Client: What surface does this minibinder cover on its target, exonuclease SbcC from Listeria?

Target sequence: MNNQDQNLEKQLMELGKEEKKLKEELNTLNWEFDQFSSLQEMLSDSEFSSTSILFGETFKAPRTQILASRIDEIYKNQQTDSTEQTEKYLNTFFGQLTAEQALVSKRLLHVQAEKEQIQNQSINPR

Starting binder: SERKRLLLKMLKKLKKRADKLKAKFVKEMSTAPEKKREEVKEFYAKRFENVEEQIATVEKQLAKV

The two are predicted to dock like this:
């Protein structure tokens, strides 16, 4: 086995580690997004907009905790646009999560493509 | 009590969400190419796990009321 073959195997190992890391990151973001989607469904019912304390144990994702705290502050201040401000925060956090999901997905696809190209070189040297 | 009523309503919404996930899973499995079937199963397994955990949490809270 020459130095070129050893270098390709090292590249595949490092790409495999990066792929695993990105898959874990994407799984975490998908879990957080699903928690947010469930929370958004609850908050669309006006009976829940002032009961953020009920969500703390059910919605454990970090951004859902931040949102619950912000909703408590909005309603304690009794602002006339409380529903609009709540929806604005929801849309902002969904935008952040969607952008992060897209970025990680793009990086994952790139790593998978590089792995496949190197694997094709090893098995079928073209 | 008001807390119990809200928890029961929350539970109903979560169970409805679980039913929608089951319907989506069945539909996607019926149209998925064979090479993508395992990927679809893993995707929905995480979503089922999430909603079932949320239901269990609300049921635990209801038992305390």
């Amino acid at each position: 086995m020459n130095n070129q073959d050893q270098n390709l195997e090292k590249q595949l190992m490092e790409l495999g580690k990066e792929e695993k890391k990105l898959k874990e990151e994407l799984n975490t973001l998908n879990w957080e997004f699903d928690q947010f989607s469930s929370l958004q469904e609850m908050l669309s019912d006006s009976e829940f907009s002032s009961t953020s304390i009920l969500f703390g144990e059910t919605f454990k994702a970090p951004r859902t905790q931040i949102l619950a705290s912000r909703i408590d502050e909005i309603y304690k201040n009794q602002q006339t646009d409380s529903t609009e401000q709540t929806e604005k925060y929801l849309n902002t956090f969904f935008g952040q999560l969607t952008a992060e999901q897209a970025l990680v997905s793009k990086r994952l696809l790139h790593v998978q493509a590089e792995k496949e190209q190197i694997q094709n070189q090893s098995i079928n040297p073209r | 009590s008001e807390r119990k009523r809200l928890l029961l309503k929350m539970l109903k919404k979560l169970k409805k969400r679980a039913d929608k996930l089951k319907a989506k899973f069945v539909k996607e499995m019926s149209t998925a190419p064979e090479k993508k079937r395992e990927e679809v199963k893993e995707f929905y397994a995480k979503r089922f796990e999430n909603v079932e955990e949320q239901i269990a949490t609300v049921e635990k809270q209801l038992a305390k009321v």

Consultant: The binder's two helices lie across a partly helical, partly looped surface. It has acidic residues, including D34, E41, D45, E47 and E57, beside a hydrophobic patch formed by M42, F48, L54, F55 and F59. All structures and outcomes here are computed, with each mutation's effect inferred from the modelled interface rather than measured.

Client: Consider R47->N in the binder's second helix. Does it raise, lower or preserve predicted binding?

Consultant: It lowers it sharply. R47 forms a salt bridge with the target's D34, and the variant has no reliable docked position. Asparagine is shorter and neutral, so losing that charge pairing is the likely cause.

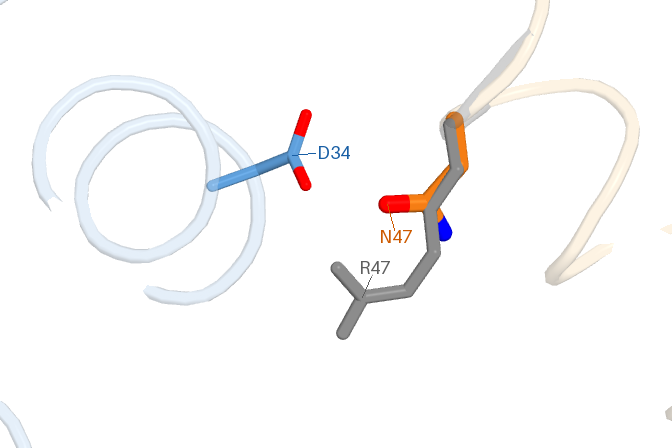
R47->N laid onto the earlier design's pose near D34, with the old side chain gray, the new one orange and target residues blue. Only one of the repeated predictions is pictured each time, with dashes for its possible hydrogen bonds; the discussion ignores those that don't recur across predictions.

Client: I'm deciding whether to order V58->Y. Is it predicted to bind better or worse than the starting design?

Consultant: Much worse. V58, in the second helix, only grazes the target's T58, and with tyrosine the model cannot place the binder with confidence. A light contact need not mean spare room, and the ring may simply be too large.

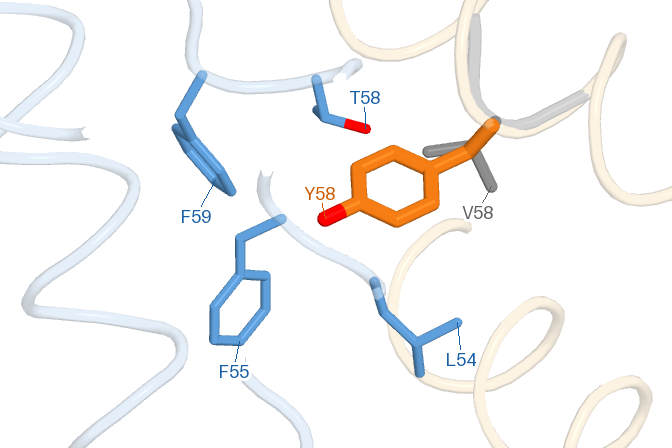
V58->Y laid onto the earlier design's pose, with the target's L54, F55, T58 and F59.

Client: Is R5->F, in the first helix, expected to enhance or reduce affinity?

Consultant: It is expected to reduce it. R5 pairs with the target's E47, and the variant's placement is uncertain. An uncharged ring is probably a poor substitute beside a carboxylate.

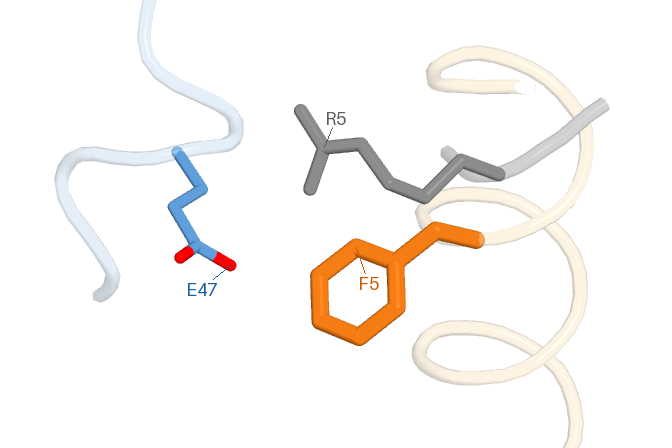
R5->F beside the target's E47.

Client: Consider R5->E at the same position. What happens to predicted binding?

Consultant: It falls steeply, again without a dependable pose. Phenylalanine only removes the attraction to the target's E47, whereas glutamate could add repulsion. Both results suggest that this design benefits from a positive charge here.

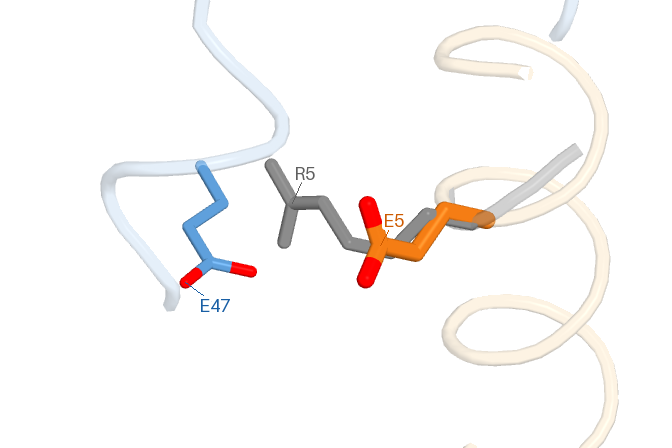
R5->E beside the target's E47.

Client: Suppose I order L6->I. Should I expect better or worse binding?

Consultant: Worse, by the prediction. L6, in the first helix, rests against the target's F48, T51 and L54, while the isoleucine variant finds no convincing arrangement. Isoleucine is just as large but branches nearer the backbone, so shape may matter as well as hydrophobicity.

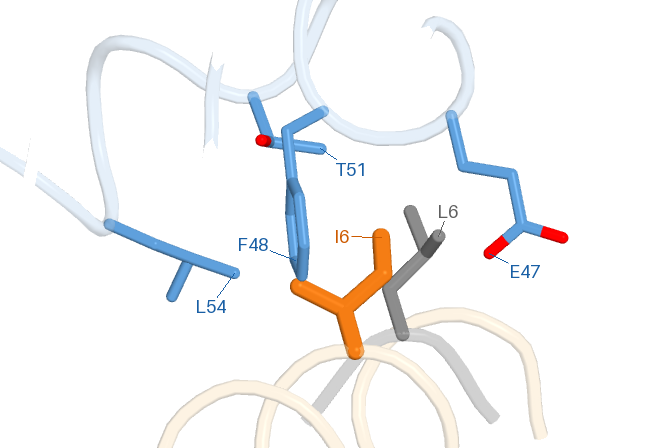
L6->I with the target's E47, F48, T51 and L54.

Client: Is L14->Y expected to be affinity-enhancing or affinity-reducing?

Consultant: Reducing, in the model. Either side chain at this first-helix position touches the target's M42. Elsewhere, the binder's F43 gains the target's N30, but L6 loses T51, Q54 loses its packing against T58, and T57 loses E57. The bulkier ring may nudge the binder out of register.

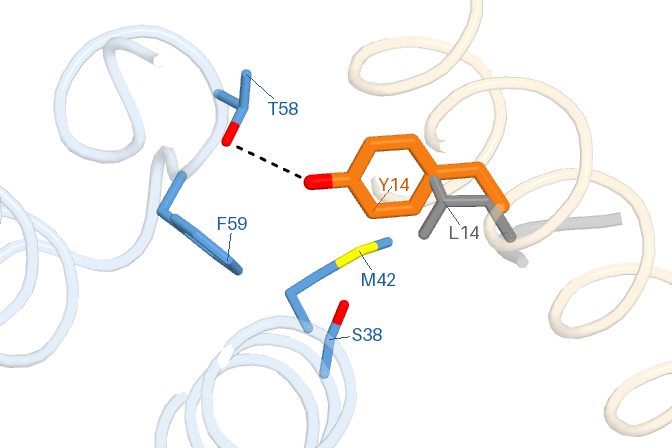
L14->Y with the target's S38, M42, T58 and F59.

Client: Consider Q61->E, near the end of the second helix. Does predicted binding rise, fall or hold?

Consultant: It falls. Q61 hydrogen-bonds to the target's E57, whereas glutamate lies against the target's L54 instead. It probably turns away because it lacks the amide donor and shares E57's negative charge.

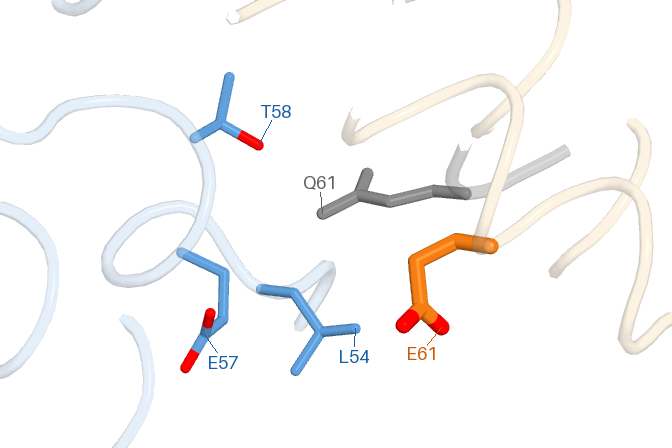
Q61->E with the target's L54, E57 and T58.

Client: I'm weighing a variant with K20->R, F43->Y and Q61->R together. Is it predicted to bind better or worse?

Consultant: Better, and it becomes the best design so far. In the first helix, R20 keeps lysine's salt bridge to the target's E41. In the second, position 43 has no lasting contact before or after, and R61 hydrogen-bonds to the target's T58 in place of E57.

The binder's Q54 also gains a bond to the backbone of T58, while R3 and L6 lose contact with the target's L54, and L6 with T51. Arginine plausibly suits this acidic neighborhood, but no single mutation can take the credit.

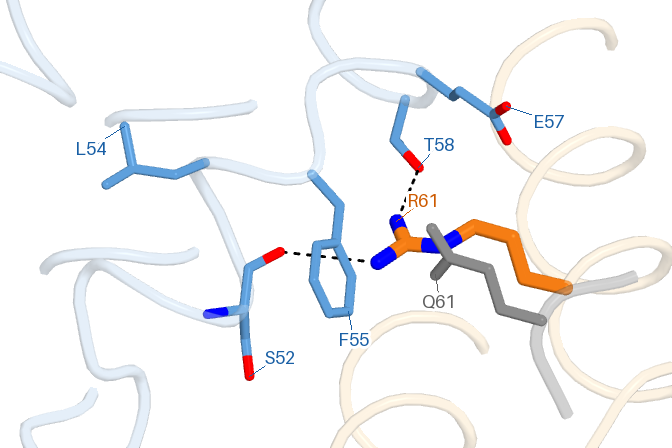
Q61->R with the target's S52, L54, F55, E57 and T58.

Client: With those three carried forward, is R17->H expected to enhance or reduce affinity?

Consultant: It is expected to reduce it greatly. From the first helix, R17 forms salt bridges to the target's D34 and E41 and a hydrogen bond to S37, and also touches S38. The variant has no trustworthy pose. Histidine, shorter and mostly neutral, probably cannot span those acids.

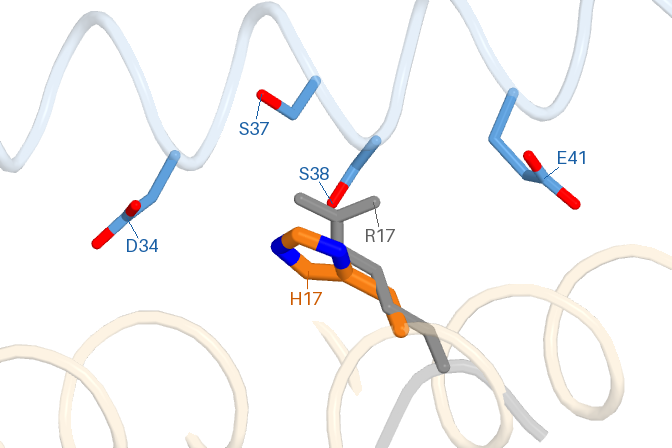
R17->H with the target's D34, S37, S38 and E41.

Client: Consider Q54->T in the second helix. Does it raise, lower or preserve predicted binding?

Consultant: It raises it, so T54 joins the best design so far. Glutamine hydrogen-bonds to the target's S38 and the backbone of T58. Threonine instead bonds to Q35 and nestles against F59, and its compact pairing of hydroxyl and methyl may suit that polar and hydrophobic boundary.

Other contacts shift too. The binder's L6 regains T51, R61 meets E57, M10 leaves F59, and R17 trades its bonds with D34 and S37 for one with S38.

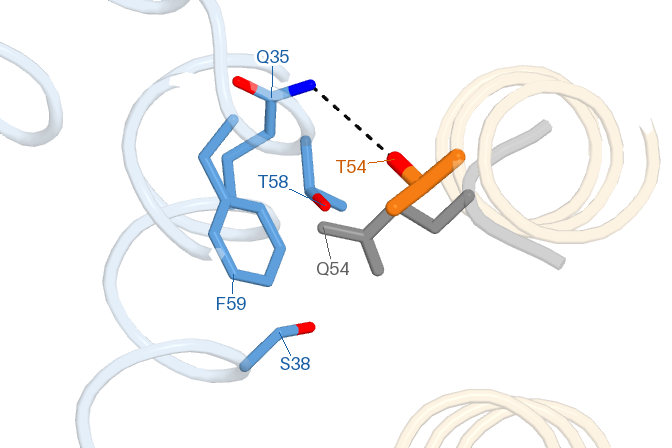
Q54->T with the target's Q35, S38, T58 and F59.

Client: What if I order R17->H on this new background? Better or worse?

Consultant: Predicted binding is worse. Histidine hydrogen-bonds to the target's D34 and touches F33 and S37, but gives up arginine's salt bridge to E41 and bond to S38. The binder's L6 and K9 also come away from F48. On both backgrounds, the long cation seems the better match.

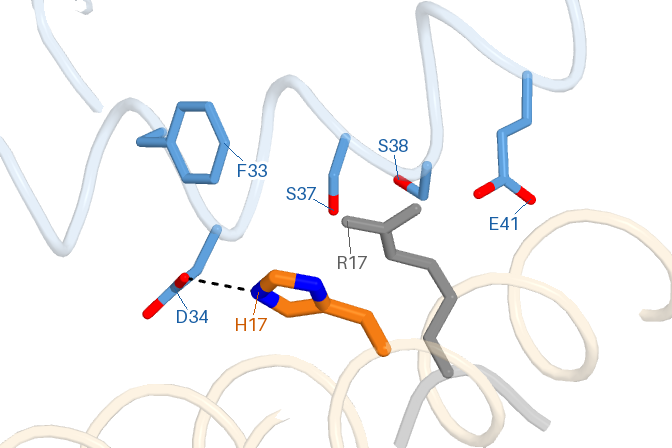
R17->H with the target's F33, D34, S37, S38 and E41.

Client: Is R20->G expected to strengthen or weaken binding?

Consultant: It is expected to weaken it severely. The salt bridge to the target's E41 disappears, and glycine makes no stable contact. The binder's L6, K9 and M10 all lose F48 as well. Removing a charged anchor, and perhaps loosening the helix with glycine, may unseat the hydrophobic face.

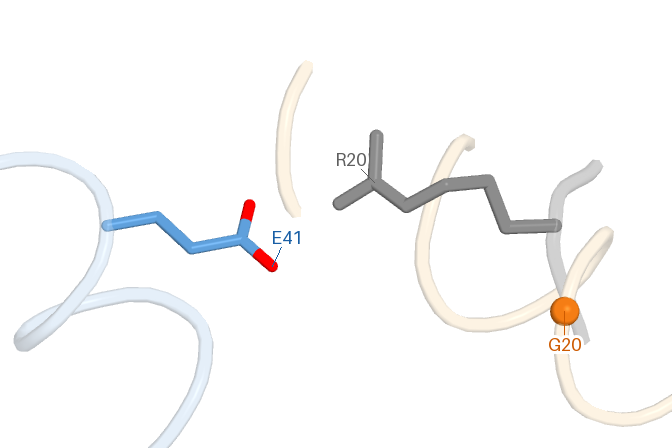
R20->G beside the target's E41.

Client: Consider L6->F. Which way does predicted binding move?

Consultant: Far down. Leucine contacts the target's F48, T51 and L54. Phenylalanine keeps F48 but shifts to I53 and F55, and the neighboring binder residue R5 loses its salt bridge with E47. Together with the isoleucine result, this suggests a site particular about leucine's shape.

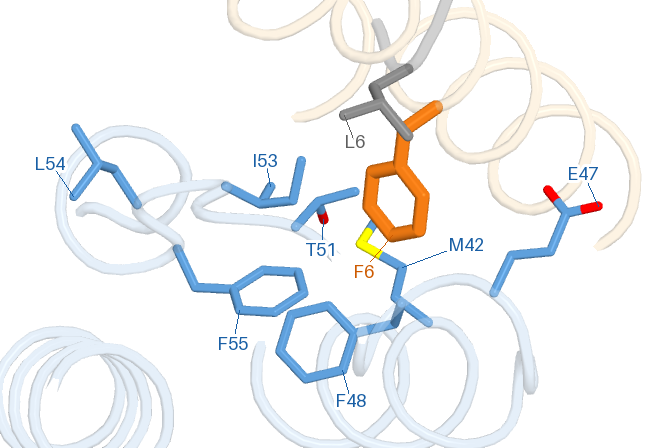
L6->F with the target's M42, E47, F48, T51, I53, L54 and F55.

Client: I'm deciding on K13->Y, in the first helix. Is it predicted to bind better or worse than the best design so far?

Consultant: Better, so Y13 is carried forward. Lysine lies along the target's M42 and F48 and forms a salt bridge with D45. Tyrosine keeps those neighbors, adds E41 and hydrogen-bonds to D45. Its ring probably covers the hydrophobic patch more fully while its hydroxyl satisfies the acid.

Meanwhile the binder's L6 gains I53, Y43 gains L26, and R17 recovers its bridge to D34 while loosening from S38 and E41.

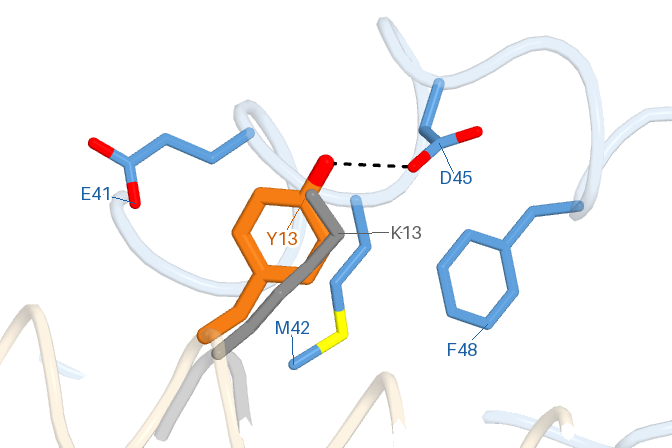
K13->Y with the target's E41, M42, D45 and F48.

Client: Is N50->D, in the second helix, expected to enhance or reduce affinity?

Consultant: It is expected to reduce it. Aspartate stays against the target's W31 but loses asparagine's hydrogen bond to N27. The binder's R17 swings from D34 toward S38 and E41, while E39 loses Q112 and Y43 loses L26. The missing amide donor, and an added negative charge facing an acidic surface, may both contribute.

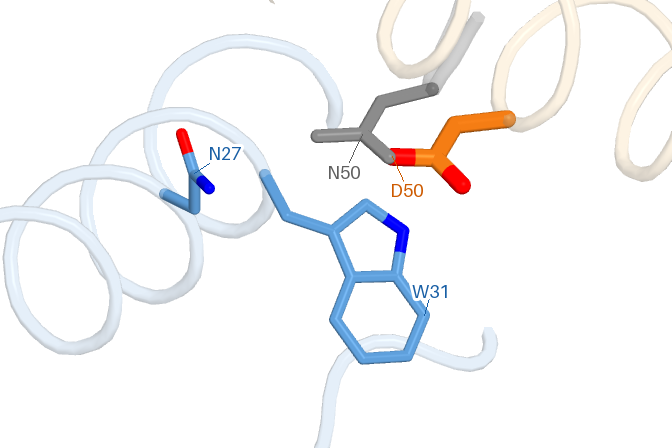
N50->D with the target's N27 and W31.

Client: Consider T57->P in the same helix. Does it raise, lower or preserve predicted binding?

Consultant: It roughly preserves it, and the best design so far stays unchanged. T57 only brushes the target's E57 and T58, and proline has no persistent contact. The binder's R61 also loses its salt bridge to E57. Given that loss and proline's tendency to disrupt helices, the contacts don't explain the tolerance.

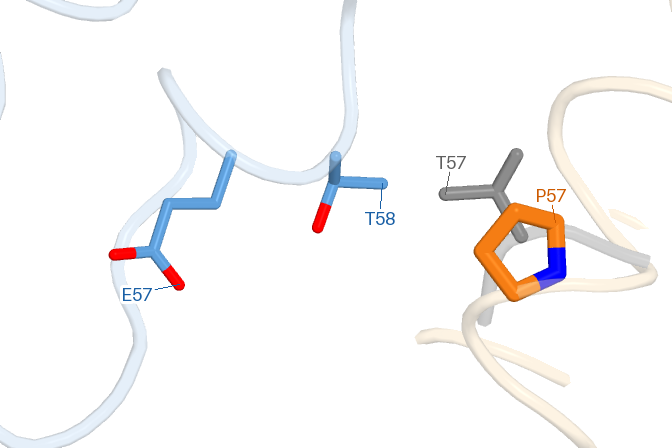
T57->P with the target's E57 and T58.

Client: Which design comes out best overall?

Consultant: The one carrying K13->Y, K20->R, F43->Y, Q54->T and Q61->R. It is predicted to bind far better than the start, with a confidently modelled interface.

Final binder: SERKRLLLKMLKYLKKRADRLKAKFVKEMSTAPEKKREEVKEYYAKRFENVEETIATVEKRLAKV

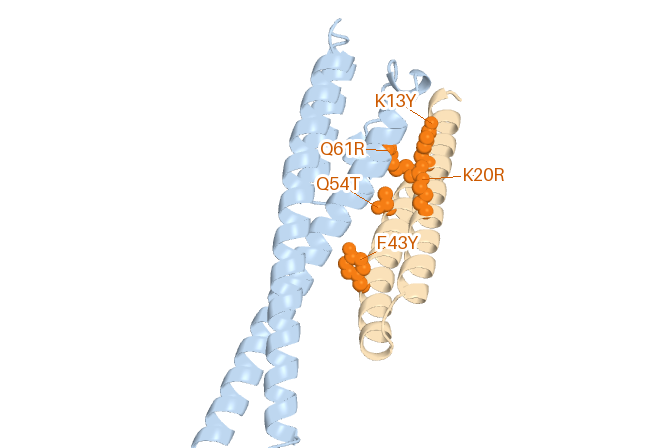
The whole final complex, with the target pale blue, the binder pale orange and side chains that differ from the start as orange spheres.

Client: What does this target want from a binder?

Consultant: The predictions favor a well-fitted hydrophobic face bordered by positive charges. On the first helix, L6, M10 and L14 cover the target's patch around M42, F48 and I53, with Y13 offering both a ring and a hydrogen bond to D45.

They favor arginine at binder positions 17 and 47 for the target's D34, and a cation at 20 for E41. K9 pairs with D45 and E47. R5 matters in the starting design, although it is not among the final contacts.

On the second helix, they favor neutral polar residues at 50 and 54: asparagine for the target's N27 and W31, and threonine for Q35 and F59. In the final model, R61 engages E57 and T58, and Y43 meets L26 and N30, though neither mutation is assessed alone.

The predictions argue against acids at binder positions 5, 50 and 61, aromatic rings at 5, 6, 14 and 58, isoleucine at 6, and replacing the cations at 17, 20 or 47 with shorter, neutral residues.